Scientist: The target is a VOC domain-containing protein, with this sequence: MTARLDHVGVNVRDLTAQTDWYTTAFGLKSVFTFHLEGPGLRGVVLEHPRGWRIELLARPGSVPGLRAPDPLTAALTEGYGHFAVTTPELDPVYAALVAHGAGEVMLPGPSPEPGVRMAWVTDPEANLIEIIEKNAE

The starting minibinder is: MARRRKSFFSKEEIKQIIKAVERKIKKLKKALKNANDGKSKKKLKKGIRKYEILARRLKRHLKRQ

Predicted structure:
Amino acid sequence: MTARLDHVGVNVRDLTAQTDWYTTAFGLKSVFTFHLEGPGLRGVVLEHPRGWRIELLARPGSVPGLRAPDPLTAALTEGYGHFAVTTPELDPVYAALVAHGAGEVMLPGPSPEPGVRMAWVTDPEANLIEIIEKNAE
Amino acid sequence: MARRRKSFFSKEEIKQIIKAVERKIKKLKKALKNANDGKSKKKLKKGIRKYEILARRLKRHLKRQ
């Protein structure tokens, strides 16, 4: 299988604020932007130094999505619920995200996977993000 | 032996994060003093314990740098 994950897409209300947040929160940089004038669709592709990407899309007339308060509540709605990232330093990453305006969902603690710690936050628009502790490589 | 790169956070950044967590703990302890019902007190005590564990882990992280 030669297919590899390219990006996760997040539909947003405030493209500028969400771009600024994701850039600072995860150390991303903008590598591509576009505007489809017909539908008024704007997109920003943000890339991490390790190569993974987030695509933010905004369009006039959008409505709030799932915005669940936690992953258990989110699981009552079928479809994309969250994305996840790994870090070897969960505690400082979690605390830094919260200091930068992430919503708190679940403080660092045990995950369902034995021996693996995780935390949950949201971005400023209440989209769920899982942070998983794993060794650097 | 394999080289681990240093933490993404500097020692000074970790110290600032610890201070922010400790301010949160103080705020929660003040709220616990002012809580009027057992359900609110129980929730606050649980939150304080979790933040204290986070603070201890952050301090341990700082020492390992």

Colleague: All structures and binding effects here are computed, and none has been checked by experiment.

Scientist: What does p.Phe8Ile do in the binder's N-terminal loop?

Colleague: It ranks about level with the starting design, which remains our reference. Both residues hydrogen-bond to target Glu89 through the backbone, so the side chain probably matters little.

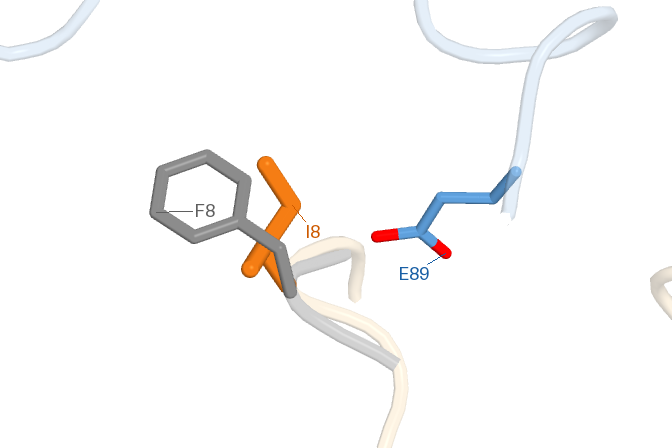
The p.Phe8Ile site beside target Glu89, with the old side chain gray, the new one orange and target residues blue. Only one of the repeated predictions is pictured each time, with dashes for its possible hydrogen bonds; the text goes by what most predictions agree on, which may be fewer bonds.

Scientist: What about p.Arg5Gly in that loop, with p.Arg57His and p.Leu58Ser in helix 2?

Colleague: This candidate ranks worse. In the reference, binder Arg5 has no steady partner, Arg57 lies against target Asp91 and Arg117, and Leu58 against target Asp91 and Pro92. Small, polar serine may give up useful packing, but the candidate cannot be placed reliably, so the cause is uncertain.

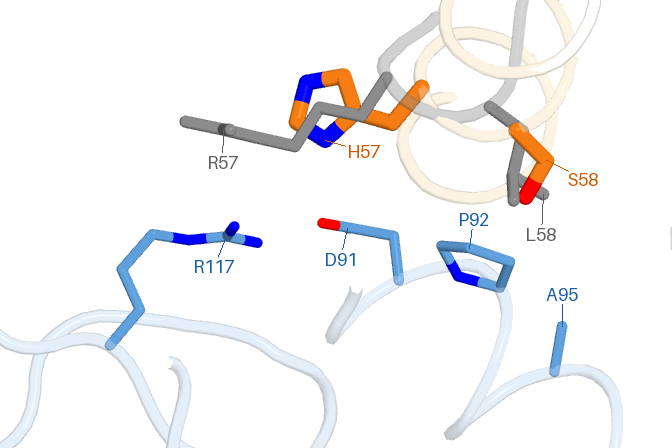
The p.Arg57His and p.Leu58Ser sites with target Asp91, Pro92, Ala95 and Arg117.

Scientist: And p.Arg5Ile with p.Ile17Val in helix 1 and p.Tyr51Pro in helix 2?

Colleague: It comes out behind in the prediction, with no dependable pose. Binder Ile17 originally touches target Ala95 and Ala96, while Tyr51 hydrogen-bonds to target Glu104 and rests on Leu107. Valine has less reach, and proline lacks the hydroxyl and tends to break helices, so either could contribute.

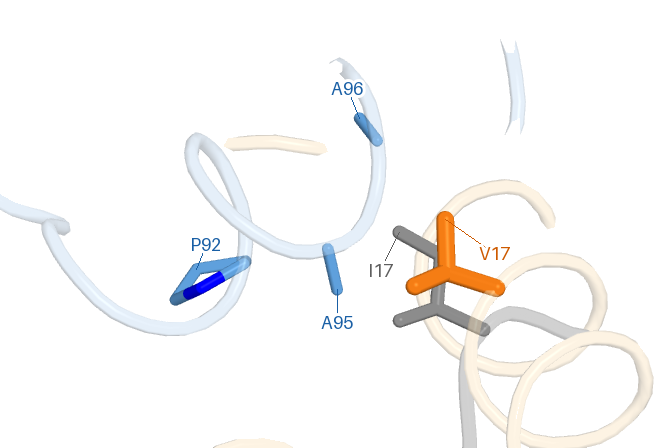
The p.Ile17Val site with target Pro92, Ala95 and Ala96.

Scientist: How does p.Ile17Phe fare?

Colleague: It is predicted to improve binding greatly and becomes the reference. Phenylalanine meets the same target residues, Ala95 and Ala96. Their tiny side chains leave the helix surface accessible, and a broad, nonpolar ring plausibly covers it better than branched isoleucine.

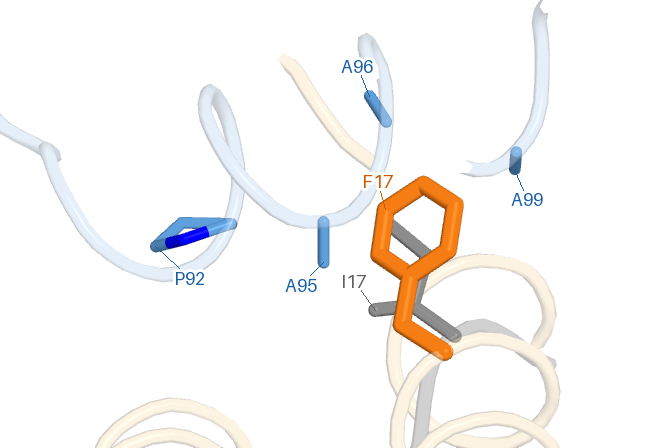
The p.Ile17Phe site with target Pro92, Ala95, Ala96 and Ala99.

Scientist: Suppose we add p.Lys24Arg in helix 1, plus p.Lys50Glu and p.Leu54Phe in helix 2?

Colleague: That ranks far worse. Binder positions 24 and 50 still only graze target Glu104 and Leu107, respectively. Phe54 keeps leucine's contacts with target Asp91 and Tyr94 and adds Ala95, Leu107 and Pro108. Binder Arg57 gains a hydrogen bond to the target's Pro108 backbone, but binder His61 loses its bond to target Glu89. The ring may shift how helix 2 sits, though the charge reversal could also matter.

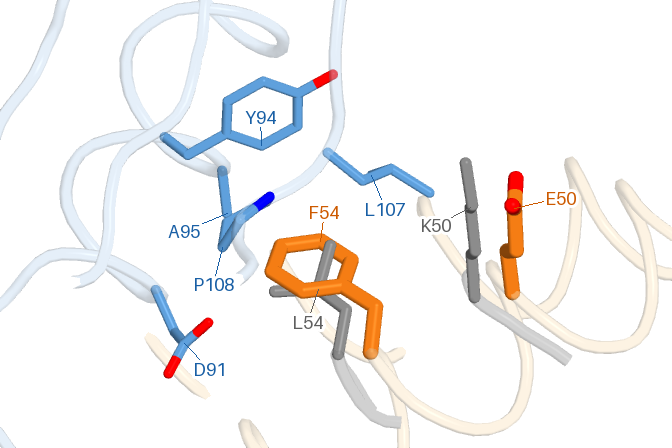
The p.Leu54Phe and p.Lys50Glu sites with target Asp91, Tyr94, Ala95, Leu107 and Pro108.

Scientist: What happens with p.Phe17Trp, p.Tyr51Lys and, late in helix 2, p.His61Asn?

Colleague: The candidate underperforms badly in silico. Binder Trp17 extends to target Ala99, Lys51 replaces the hydrogen bond to target Glu104 with a salt bridge, and Arg57 forms another with target Asp91. However, binder Asn61 loses target Glu89 and touches only Pro92. That loss, or removing the tyrosine ring, may outweigh the gains.

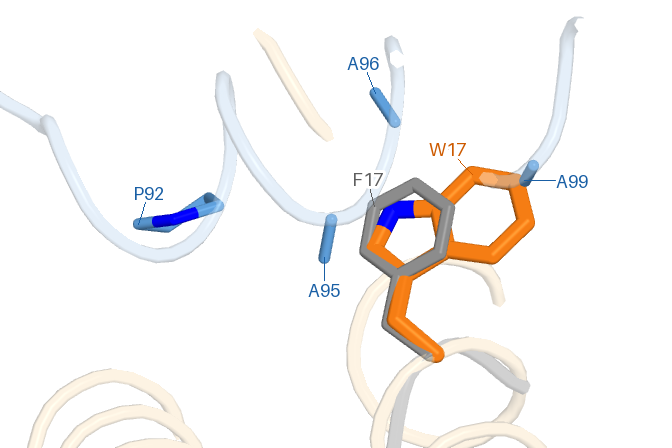
The p.Phe17Trp site with target Pro92, Ala95, Ala96 and Ala99.

Scientist: And p.Phe8Glu, p.Phe17Tyr and p.Leu58Phe together?

Colleague: They are predicted to impair binding severely. There is no trustworthy pose to read new contacts from. Glutamate might repel target Glu89, tyrosine brings a hydroxyl toward the target's alanines, and phenylalanine might crowd leucine's place against target Asp91, Pro92 and Ala95.

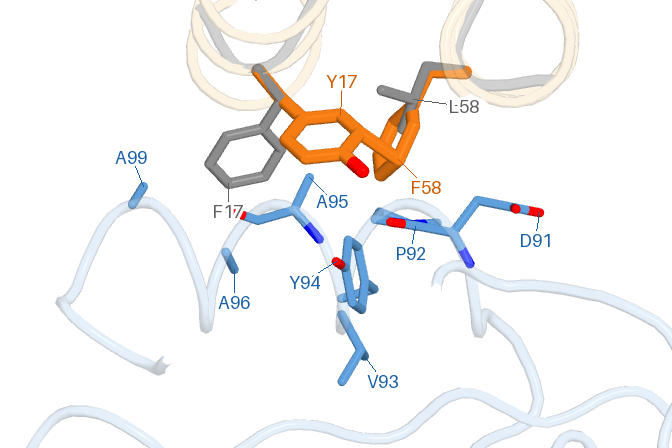
The p.Phe17Tyr and p.Leu58Phe mutations laid onto the reference pose, with target residues including Asp91, Pro92, Ala95 and Ala96.

Scientist: What does p.His61Tyr do alone?

Colleague: It ranks worse. Like histidine, tyrosine hydrogen-bonds to target Glu89 and lies against it and Pro92. Binder Phe17 gains target Ala99 and Arg57 forms a salt bridge with target Asp91, but binder Ser7 loses its hydrogen bond to Glu89. The larger ring may disturb the loop's hold there.

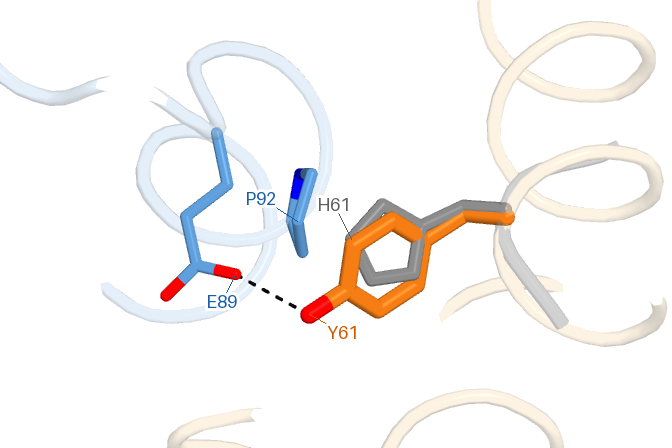
The p.His61Tyr site with target Glu89 and Pro92.

Scientist: How about p.Arg5Lys?

Colleague: The prediction is essentially unchanged, and the reference stays. Both side chains are positive, and neither keeps a lasting contact with the target.

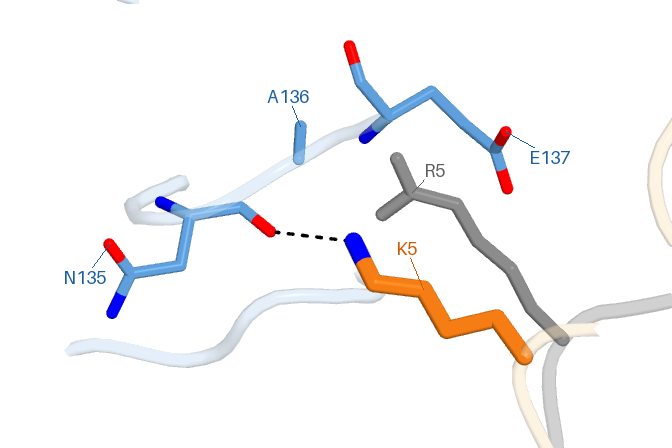
The p.Arg5Lys site with target Asn135, Ala136 and Glu137.

Scientist: What comes of p.Phe17Trp, p.Lys24Tyr and p.Leu58Tyr?

Colleague: This candidate comes out far behind in the prediction, and its placement is uncertain. Binder Lys24 only brushes target Glu104 in the reference, but Phe17 and Leu58 both touch target Ala95. Enlarging both could overfill that space.

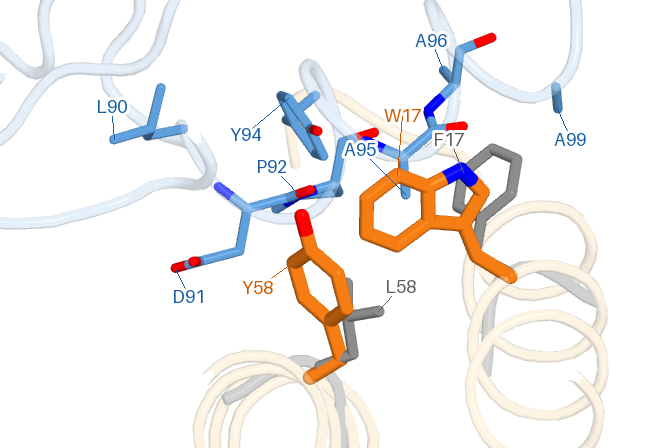
The p.Phe17Trp and p.Leu58Tyr mutations laid onto the reference pose, with target residues including Asp91, Pro92, Ala95 and Ala96.

Scientist: And p.Phe9Tyr in the loop, p.Ile14Leu in helix 1 and p.His61Tyr?

Colleague: This combination outperforms the reference in silico, so all three are carried forward. Binder Tyr9 retains contact with target Glu89, Pro92, Val93 and Ala96, and Leu14 with target Pro92. Binder Tyr61 rests against Glu89 and Pro92 without histidine's hydrogen bond, while Ser7 keeps its own. Binder Phe17 reaches target Ala99 and Arg57 forms a salt bridge with target Asp91, but both also happen with p.His61Tyr alone, which ranks worse. A subtler fit involving position 9 or 14 seems likely, though neither is isolated.

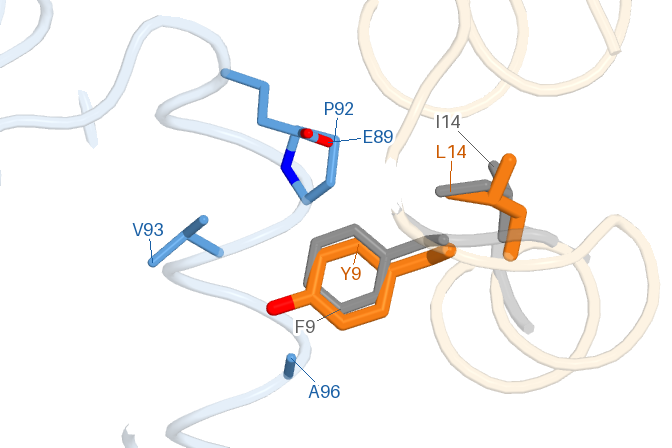
The p.Phe9Tyr and p.Ile14Leu sites with target Glu89, Pro92, Val93 and Ala96.

Scientist: What does p.Phe8Thr do on that background?

Colleague: It ranks about the same and is not kept. Threonine preserves the backbone hydrogen bond to target Glu89, adding a side-chain bond and some packing. The new bond may merely replace one with water.

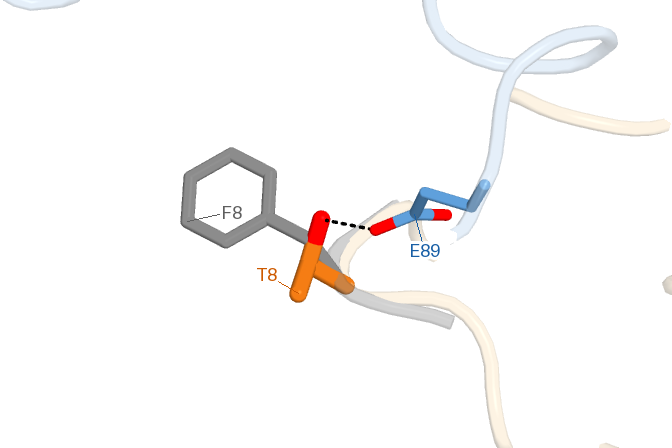
The p.Phe8Thr site with target Glu89.

Scientist: What if p.Phe8Thr comes with p.Asp37Ser between the helices and p.Lys46Glu in helix 2?

Colleague: The candidate comes out level in the prediction, leaving the reference in place. Threonine makes the same additions at target Glu89, while binder positions 37 and 46 have no stable target partner before or after.

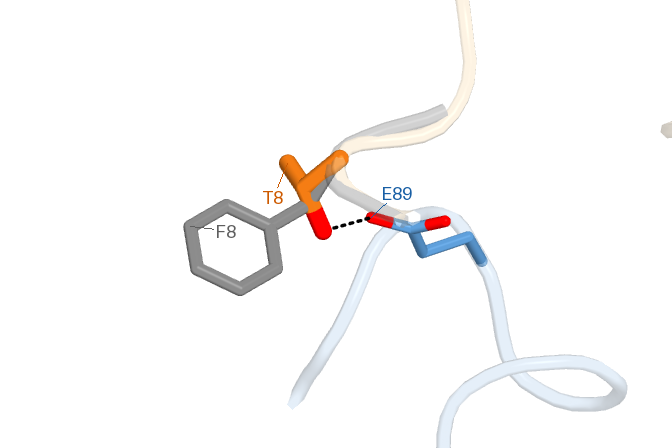
The p.Phe8Thr site in this candidate, beside target Glu89.

Scientist: And p.Ala2Ser, near the binder's N terminus?

Colleague: Predicted binding hardly changes, so alanine stays. Neither residue engages the target consistently, which probably explains the tolerance.

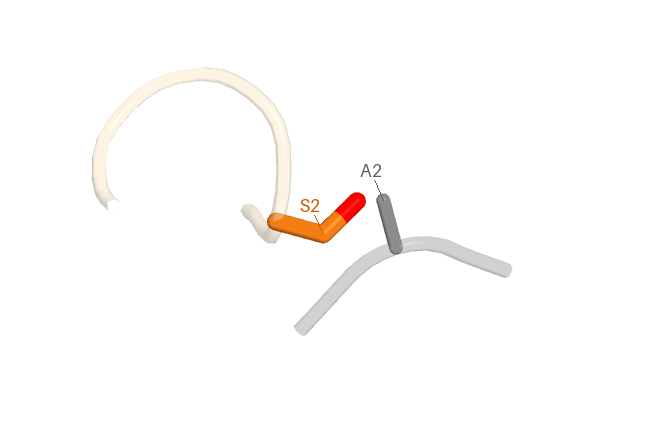
The p.Ala2Ser site, with no target residue near enough to draw.

Scientist: How do p.Tyr9Glu, p.Phe17Tyr and p.Lys24His fare?

Colleague: They rank far worse, and the binder adopts a different pose. Its Glu9 loses all of tyrosine's steady contacts. Binder Tyr17 leaves the alanines for target Pro110, Ser111 and Pro112, hydrogen-bonding to the Pro110 backbone. Binder position 24, previously unengaged, bonds to the target's Pro108 backbone and touches Gly109 and Pro110. Replacing a ring with a negative charge beside target Glu89 plausibly undermines the original site, though the other mutations may contribute.

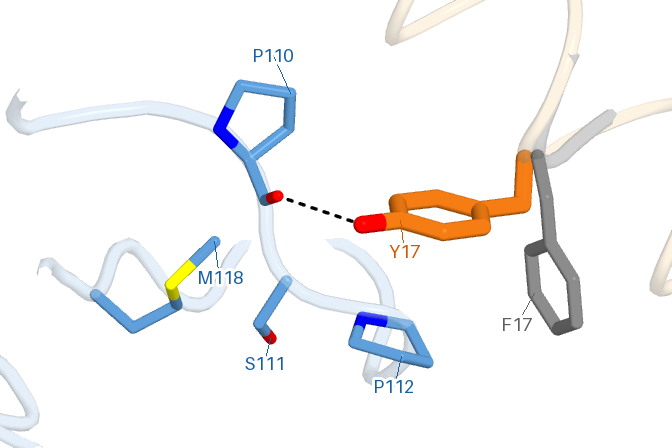
The p.Phe17Tyr site, with the old binder laid onto the new pose, beside target Pro110, Ser111, Pro112 and Met118.

Scientist: What about p.Lys50Gln?

Colleague: It ranks roughly even with the reference and is not adopted. Lysine lies against target Leu107, whereas glutamine only skims it, suggesting that this contact contributes little.

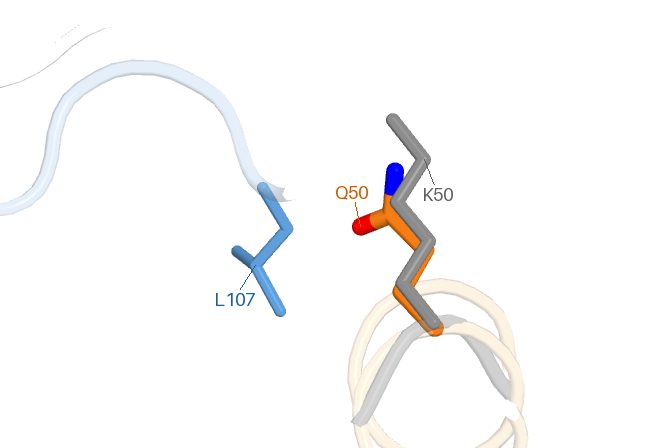
The p.Lys50Gln site with target Leu107.

Scientist: Which design is best overall?

Colleague: The one carrying p.Phe9Tyr, p.Ile14Leu, p.Ile17Phe and p.His61Tyr. It ranks far better than the start, with a confidently predicted interface. Its sequence is: MARRRKSFYSKEELKQFIKAVERKIKKLKKALKNANDGKSKKKLKKGIRKYEILARRLKRYLKRQ

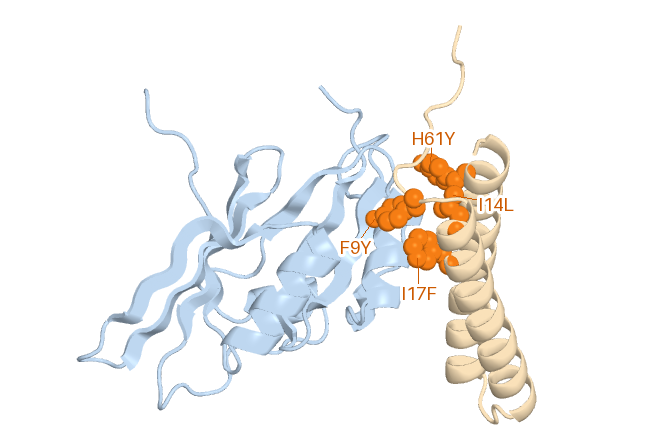
The whole final complex, with the target pale blue, the binder pale orange and side chains that differ from the start as orange spheres.

Scientist: So what does this target want from a binder?

Colleague: The predictions favor nonpolar coverage of the target helix from Asp91 to Ala99. The clearest preference is phenylalanine at binder position 17, over the alanines. Around target Pro92, the favored binder has an aromatic ring at 9 and leucines at 14 and 58, with another leucine at 54 against target Tyr94. Tyrosine at 61 is favored only alongside the changes at 9 and 14.

Polar contacts border this patch: binder Ser7 and the backbone at 8 meet target Glu89, Tyr51 meets target Glu104, and Arg57 meets target Asp91. Single substitutions at binder positions 2, 5, 8 and 50 make little difference.

The predictions argue against glutamate at 9, tyrosine or tryptophan at 17, rings at 54 or 58, and replacing Tyr51, although each warning rests on combined mutations. They favor a close fit on this helix, and extra contacts alone do not ensure a better rank.